Supplementary note: side-chain swaps in an antibody Fv modelled against the ribosomal silencing factor RsfS

A tryptophan on a β strand is the most distinctive residue of this site, a broad aromatic surface with nonpolar neighbours on one side and charged ones on the other. It belongs to the ribosomal silencing factor RsfS from Clostridia; the sequence used may be one domain of the protein. The binder is an antibody Fv, a heavy and a light variable domain. Structures and outcomes alike are computed: a model's estimate of the interface, not a laboratory assay, decides how each design fares.

Target sequence: MIQTILADKKAKNIEIIDLEGKTILADRFVIATGTSVTHVKALAGEVEEMMKNNHQIMPDHIEGYHSGRWILLDYGDVVVHVFHAEERDFYSLEKLWRASRS
Starting binder sequence: VH: QVQLQETGGGLVQPGGSMKISCVTSGFPLKYSAMSWVRQSPGKGLEWVAEIKAAVLLDTTYYAPSVKGRFTVSRDDSQNMVYLQMNNLRAEDTGIYYCAQQAFSGRGMEYWGQGTTVTVSS VL: DIVLTQTPLTLPVSPGQRATISCRASQSLPGSRKSYYNWYQQKPGQPPKLLVHAVTNLASGVPARFSGSGSGTDFTLTIHPVEPEDFATYYCQQVSYDSDTFGGGTKLEIK

Co-folded model of the target and the binder:
């Protein structure tokens, strides 16, 4: 699904975080890294296009597309995060949410 | 169009409490980190508090000068950010700005006009 | 705690000249966390305006006569040529994940 789209487009360090019903934000996050600002934008664009064309699903909200350093695609049950490596390291989103599971 | 407006400032006695608000519009608040920054009359800027976006667990951080006395909070459904200020001191006097960080969290791109808090006996 | 020291405190210049404002951090951020350095302009009676983020990147709508540079603990904002609308107070800021610090400000004044 979304992780397959990202892998096919050579995203790095793809992680899926099951939020285990501990929040109303989403059921899970899909987190991936692009190798450049251009690659980050391309990854997010491909997810959006493939979800629209193959599943008729549009995101509820998109953030960060202009900068290309952290792009958020909110699909309701799933929130997709595409990071440039520096921003992924800065925010450490996966470590934050894994620590909160207890 | 992004807009931020602080409200709730005024005169308060030392040791007193006050809650100020930031009304936001033109962007989805839940995806934004928000900060409070204050400025004493004729002095520079001092960061006060930050609340992270919901995807970062609404985690809060405070300047040492206010930690334990101030609490930042948010209500994303009503586009509101709050600063609860307790045990106020004369040095807390100033103009309080709310500011929206860009989604990447690098800089405070949008600022309100500020609300004045005066702590005086 | 990190202290940002700006120099000079007041910088008189004439329009058309170069202005250079320095910001020095008391230390690099401890540990493995990256810091970002930003610059703001503030005119009397107005909130601050973001000029430069992440050391060198101009904010949207900021003229090319502004530039930021630096590394380690030493950062600069350069204005060349200085225009009449540039007379204001300038602040540097260090942003980390869990804290922010502003410099004390540099007032750019007409000669």
């Amino acid at each position: 699904m979304i992780q397959t789209i990202l892998a096919d487009k050579k995203a790095k360090n793809i992680e899926i975080i099951d939020l285990e019903g501990k929040t109303i934000l989403a059921d899970r996050f899909v987190i991936a890294t692009g190798t450049s600002v251009t690659h980050v934008k391309a990854l997010a664009g491909e997810v959006e296009e493939m979800m629209k064309n193959n599943h008729q699903i549009m995101p509820d909200h998109i953030e960060g597309y202009h900068s290309g350093r952290w792009i958020l695609l909110d699909y309701g049950d799933v929130v997709v995060h595409v990071f440039h490596a520096e921003e992924r390291d800065f925010y450490s989103l996966e470590k934050l949410w894994r620590a909160s599971r207890s | 169009q992004v807009q931020l407006q602080e409200t709730g400032g005024g005169l308060v006695q030392p040791g007193g409490s006050m809650k100020i608000s930031c009304v936001t519009s033109g962007f989805p608040l839940k995806y934004s980190a928000m900060s409070w920054v204050r400025q004493s009359p004729g002095k520079g800027l001092e960061w006060v508090a930050e609340i992270k976006a919901a995807v970062l667990l609404d985690t809060t951080y405070y300047a040492p000068s206010v930690k334990g006395r101030f609490t930042v909070s948010r209500d994303d459904s009503q586009n509101m950010v709050y600063l609860q200020m307790n045990n106020l001191r004369a040095e807390d006097t100033g103009i309080y700005y709310c500011a929206q960080q860009a989604f990447s969290g690098r800089g405070m791109e949008y600022w309100g006009q500020g609300t004045t808090v005066t702590v005086s006996s | 705690d990190i202290v940002l020291t700006q120099t000079p405190l007041t910088l008189p210049v004439s329009p058309g000249q170069r202005a250079t404002i320095s910001c020095r951090a008391s230390q690099s951020l401890p540990g493995s966390r990256k810091s970002y350095y930003n610059w703001y302009q503030q005119k009397p009676g107005q909130p601050p305006k973001l000029l430069v983020h992440a050391v060198t990147n101009l904010a949207s709508g900021v003229p090319a006569r502004f530039s930021g540079s630096g590394s380690g603990t030493d950062f600069t904002l350069t204005i060349h040529p200085v225009e009449p609308e540039d007379f204001a107070t300038y602040y540097c800021q260090q942003v980390s994940y869990d804290s922010d610090t502003f410099g004390g400000g540099t007032k750019l004044e007409i000669k």

Numbering runs sequentially along each chain. The prefixes H: and L: mark the binder's heavy and light chains; residues without a prefix belong to the target. The tryptophan is Trp70. In the starting model, H:Val55 and H:Phe103 pack against it, H:Leu56 and H:Leu57 cover the helix residues Tyr91, Leu96 and Trp97, and H:Lys30 pairs with Asp74. The light chain lies over Phe90. This starting binder is the first incumbent.

The first design carries two heavy-chain swaps, H:Lys30 to Gln in CDR-H1 and H:Ser104 to Arg in CDR-H3. The lysine forms a salt bridge with Asp74, and the serine's backbone hydrogen-bonds to Tyr91. The design comes out far behind in the prediction, and the incumbent stays. Neither new side chain settles into a reliable position. Glutamine has no charge to offer Asp74, which may contribute, but the two effects cannot be separated.

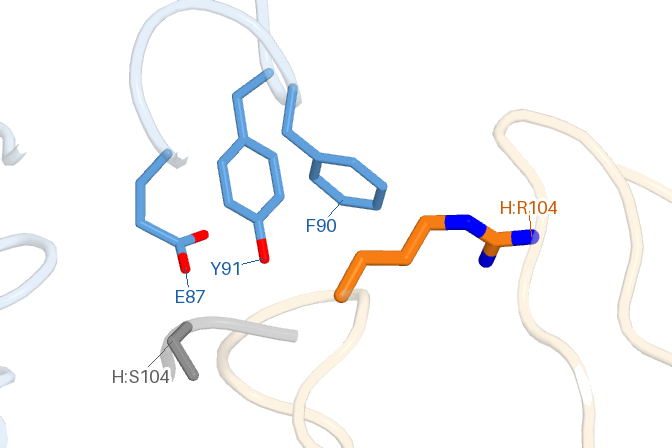
Close-up of H:Ser104 to Arg laid onto the earlier design's pose, old side chain gray, new one orange, and target residues Glu87, Phe90 and Tyr91 blue. The close-ups each come from a single predicted structure, whose polar contacts are dashed; the text follows the consensus of the predictions, so the two can differ.

Next come H:Leu56 to Arg, in CDR-H2, and H:Ser104 to Ala. The leucine packs against Tyr91 and Leu96; the serine has its backbone bond to Tyr91. Together the swaps are predicted to weaken binding, so the incumbent is kept. The model places neither replacement with confidence. A plausible reason is that arginine brings charge to a largely nonpolar patch.

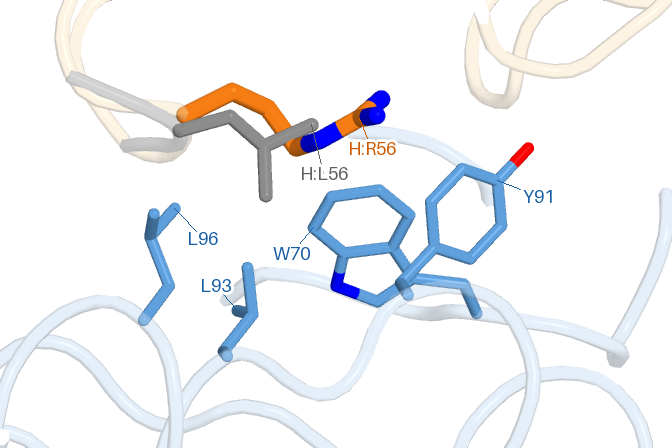
Close-up of H:Leu56 to Arg, with target residues Trp70, Tyr91, Leu93 and Leu96.

Another design joins H:Ser104 to Lys with L:Arg33 to Ile in CDR-L1. The serine again starts with its backbone bond to Tyr91, while the light-chain arginine has no lasting contact with the target. Predicted binding is reduced, and the incumbent remains. The new contacts are unresolved; a positive charge at H:104 may suit these surroundings poorly, though the pairing leaves that open.

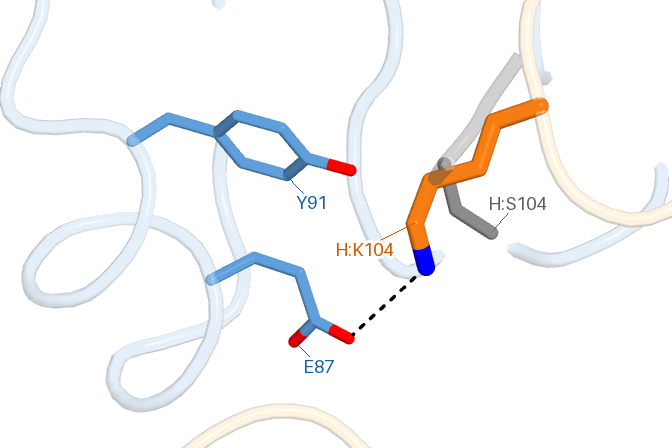
Close-up of H:Ser104 to Lys, with target residues Glu87 and Tyr91.

L:Lys34 to Asp is tested alone. This CDR-L1 lysine forms a salt bridge with Glu86, and the swap reverses its charge. Predicted binding is essentially unchanged, and the incumbent is not replaced. Asp34 makes no lasting contact, but the neighbouring L:Arg33 now packs against Phe90, which may make up for the lost salt bridge.

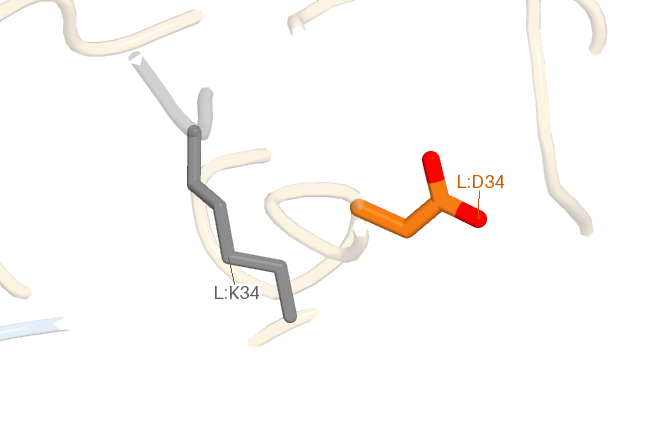
Close-up of L:Lys34 to Asp, the old binder laid onto the new pose, with no target residue close enough to be drawn.

In CDR-L3, L:Ser96 to Gly accompanies L:Tyr97 to Phe. The serine only grazes Phe90, whereas the tyrosine packs against both Phe90 and Tyr91. The prediction puts this design level with the incumbent, which stands. Phe97 keeps both aromatic contacts, and Gly96 still grazes Phe90. The ring, rather than the tyrosine's hydroxyl, is probably what counts here.

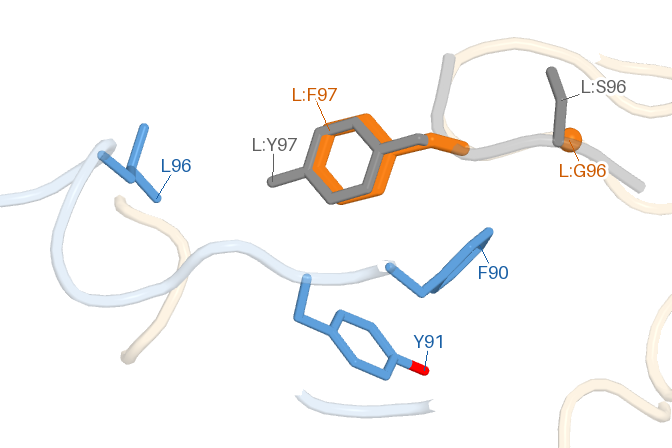
Close-up of L:Tyr97 to Phe and L:Ser96 to Gly, with target residues Phe90, Tyr91 and Leu96.

H:Leu56 to Arg returns, now beside H:Ser104 to Asn. The residues replaced are again the leucine on Tyr91 and Leu96 and the serine whose backbone bonds to Tyr91. This design comes out behind, leaving the incumbent in place. Once more the new side chains have no dependable placement. Charge among nonpolar neighbours remains a reasonable explanation, without proving which swap is at fault.

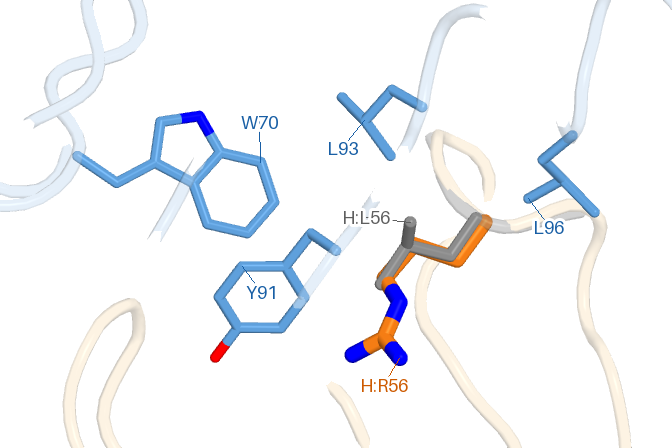
Close-up of H:Leu56 to Arg, with target residues Trp70, Tyr91, Leu93 and Leu96.

A further pair is H:Ser104 to Phe and L:Arg33 to Glu. The first residue has the backbone bond to Tyr91, the second no steady partner on the target. Predicted binding is about the same, and the incumbent holds. Phe104 packs against Trp70 and Glu33 against Phe90, while the bond to Tyr91 is gone. The added aromatic contact may offset that loss.

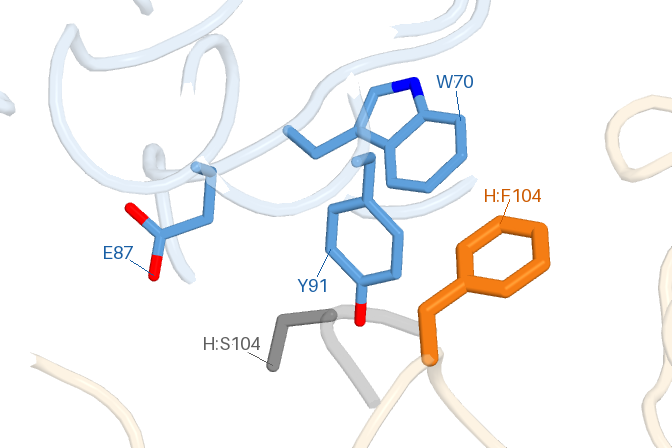
Close-up of H:Ser104 to Phe, with target residues Trp70, Glu87 and Tyr91.

Two CDR-L1 swaps follow, L:Arg33 to Leu and L:Ser35 to Arg, at positions that both lack lasting target contacts. The design is predicted to improve binding and becomes the incumbent. Leu33 packs against Phe90. Arg35 packs against Arg69 despite their like charges, and L:Ser32 gains a hydrogen bond to Glu87 and contact with Phe90, while H:Arg106 loses its salt bridge with Glu87. Nonpolar cover over Phe90 probably helps, but the swaps are not tested apart.

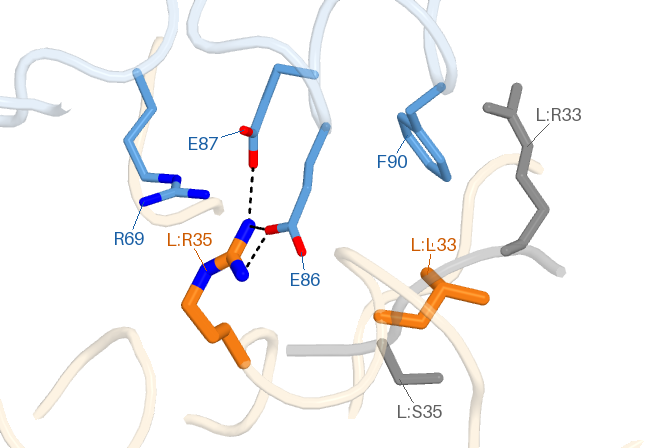
Close-up of L:Ser35 to Arg and L:Arg33 to Leu, the old binder laid onto the new pose, with target residues Arg69, Glu86, Glu87 and Phe90.

On this incumbent, H:Ala54 to Leu in CDR-H2 is combined with H:Gly105 to Glu in CDR-H3. The alanine packs against Leu25; the glycine now has no steady contact. The pair comes out ahead in the prediction and is carried forward. Leu54 stays on Leu25, Glu105 reaches Ser67, and H:Arg106 now packs against Phe90. Leucine's larger nonpolar surface may suit Leu25 better, though the glutamate could matter as much.

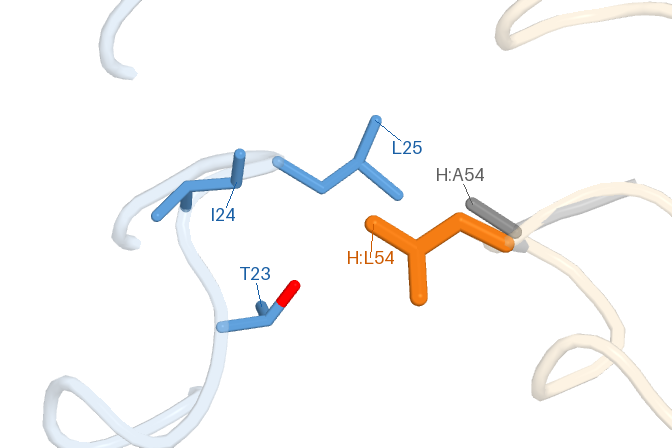
Close-up of H:Ala54 to Leu, with target residues Thr23, Ile24 and Leu25.

The next design has H:Ser104 to Gln and H:Arg106 to Met. In the current incumbent, the serine hydrogen-bonds to Ser67 and packs against Trp70, and the arginine packs against Phe90 and hydrogen-bonds to Tyr91. Binding is predicted to weaken, so the incumbent stays. Gln104 keeps the serine's contacts, but Met106 makes none that last, and contacts from H:Glu105 to Ser67 and L:Tyr36 to Glu87 disappear. Methionine's uncharged side chain cannot replace arginine's hydrogen bonding, a likely part of the loss.

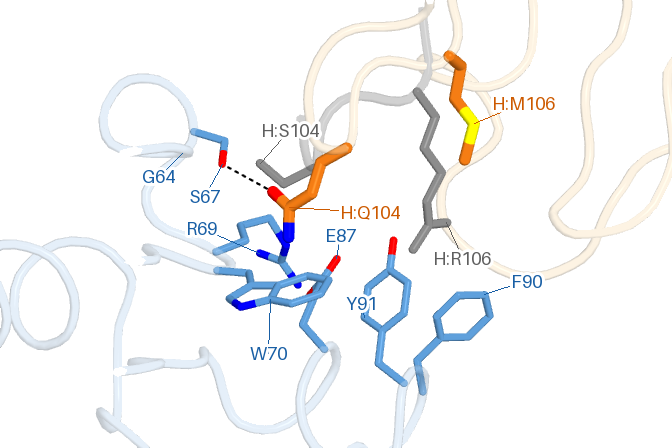
Close-up of H:Ser104 to Gln and H:Arg106 to Met, with target residues Gly64, Ser67, Arg69, Trp70, Glu87, Phe90 and Tyr91.

CDR-H2 is changed twice by H:Val55 to Arg and H:Leu57 to Met. The valine packs against Leu25, Phe29, Trp70 and Leu93, and its backbone bonds to Trp97; the leucine lies on Leu96, Trp97 and Ser100. Predicted binding is greatly reduced, and the incumbent is retained. Neither replacement is placed reliably. Arginine's charge is a poor match for the valine's nonpolar surroundings, which probably contributes.

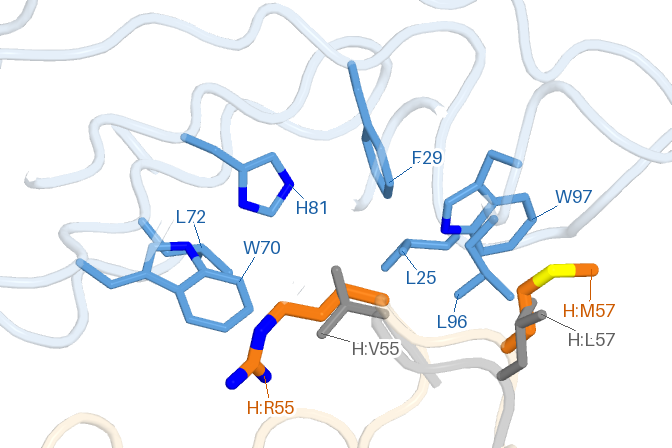
Close-up of H:Val55 to Arg and H:Leu57 to Met, with target residues Leu25, Phe29, Trp70, Leu72, His81, Leu96 and Trp97.

H:Leu56 to Phe and H:Leu57 to Arg come together next. Leu56 packs against Trp70 and Tyr91, Leu57 against Leu96, Trp97 and Ser100. This design falls far behind the incumbent, which stands. Yet Phe56 adds Leu93 and Leu96 to its contacts, and Arg57 hydrogen-bonds to the backbone of Leu96 while still touching Trp97. The damage may lie elsewhere: H:Tyr31 loses Glu63, and H:Arg106 loses Phe90 and Tyr91.

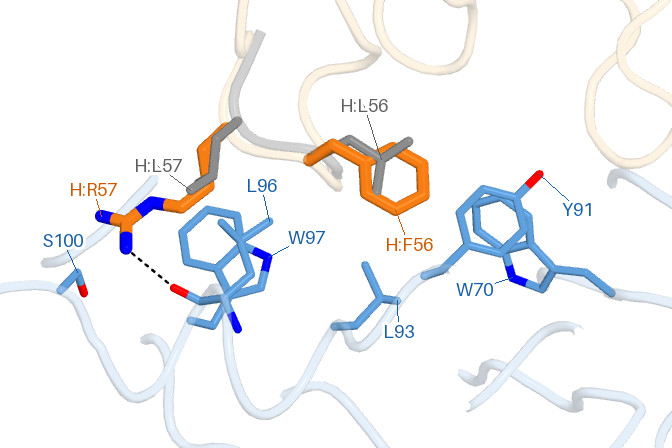
Close-up of H:Leu56 to Phe and H:Leu57 to Arg, with target residues Trp70, Tyr91, Leu93, Leu96, Trp97 and Ser100.

H:Ala33 to Ser is a single swap in CDR-H1, at a residue with no steady target contact. It is predicted to strengthen binding, and the serine version becomes the incumbent. Ser33 does not touch the target either, and H:Val55 even loses its contact with Leu93. The contacts do not explain the gain.

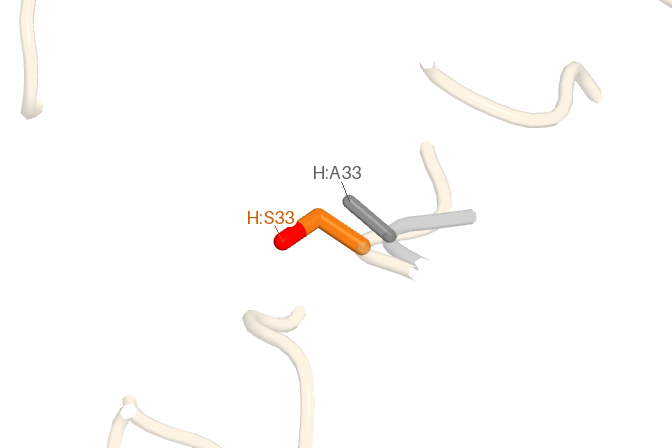
Close-up of H:Ala33 to Ser, with no target residue close enough to be drawn.

Two side chains are then stripped away, H:Leu57 to Gly and H:Ser104 to Gly. The leucine packs against Leu96 and Trp97; the serine hydrogen-bonds to Ser67 and packs against Trp70. Predicted binding is about unchanged, and the incumbent stays. Both glycines merely graze the target, and H:Tyr31 loses Leu25. The contacts give no clear reason why so little changes.

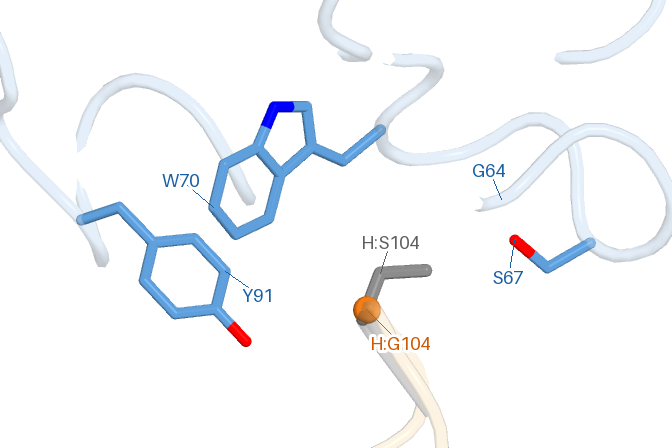
Close-up of H:Ser104 to Gly, with target residues Gly64, Ser67, Trp70 and Tyr91.

Finally, H:Val55 to Trp is paired with L:Ser32 to Asn. The valine packs against Phe29 and Trp70 with its backbone bonded to Trp97; the serine only grazes Glu86, Glu87 and Phe90. The prediction is much worse, and the incumbent is kept. Trp55 reaches Leu25, Phe29, Leu72 and Val79 and keeps the backbone bond, but loses Trp70. Asn32 merely grazes Asp89 and Phe90, H:Lys30 loses its salt bridge with Asp74, and H:Tyr31 loses Leu25. Tryptophan's bulk may disturb these neighbours.

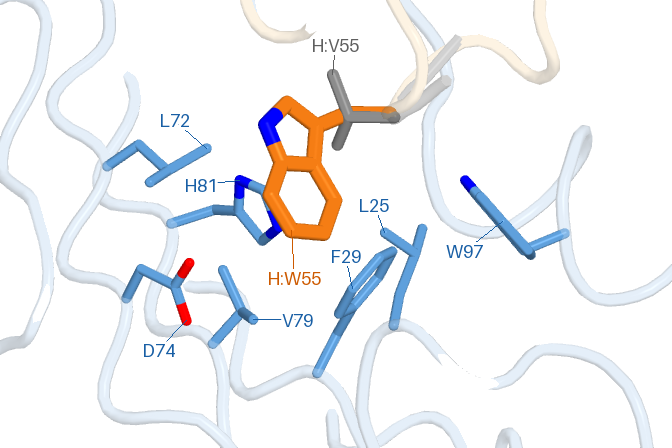
Close-up of H:Val55 to Trp, with target residues Leu25, Phe29, Leu72, Asp74, Val79, His81 and Trp97.

The best design overall is therefore the one with H:Ala33 to Ser, which also carries L:Arg33 to Leu, L:Ser35 to Arg, H:Ala54 to Leu and H:Gly105 to Glu. It is predicted to bind far better than the starting binder, with moderate confidence in its modelled interface.

Final binder sequence: VH: QVQLQETGGGLVQPGGSMKISCVTSGFPLKYSSMSWVRQSPGKGLEWVAEIKALVLLDTTYYAPSVKGRFTVSRDDSQNMVYLQMNNLRAEDTGIYYCAQQAFSERGMEYWGQGTTVTVSS VL: DIVLTQTPLTLPVSPGQRATISCRASQSLPGSLKRYYNWYQQKPGQPPKLLVHAVTNLASGVPARFSGSGSGTDFTLTIHPVEPEDFATYYCQQVSYDSDTFGGGTKLEIK

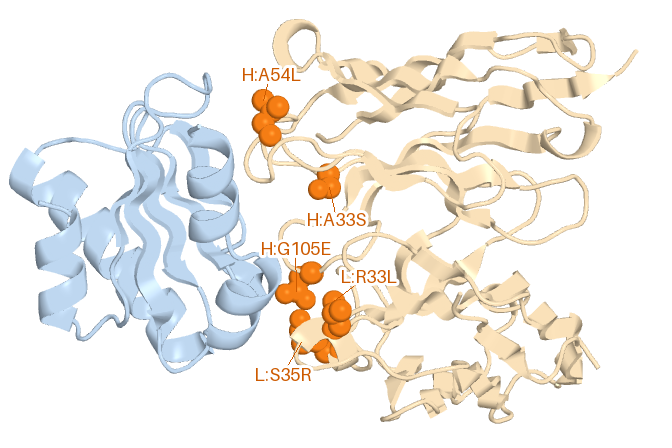
The whole final complex, target pale blue and binder pale orange, with the side chains that differ from the start as orange spheres.

For this target, the predictions favor a nonpolar CDR-H2 over Leu25, Phe29, Trp70 and the helix bearing Tyr91, Leu96 and Trp97. H:55 favors compact valine: arginine and tryptophan both accompany large losses. H:56 favors leucine, since arginine appears only in weaker designs, and phenylalanine fails beside H:Leu57 to Arg. H:57 is less strict, as glycine is tolerated in one pair. H:54 suits leucine, within a winning pair. At the edges, a positive H:30 matches Asp74, and arginine at H:106 looks worth keeping for Phe90. H:104 accepts serine, and glycine or phenylalanine in neutral pairs, but lysine and arginine there are best avoided. On the light chain, Phe90 favors an aromatic ring at L:97, with or without a hydroxyl, and probably leucine at L:33, while L:34 tolerates a change of charge. Most of these swaps are tested in pairs, so the lessons for single positions remain provisional.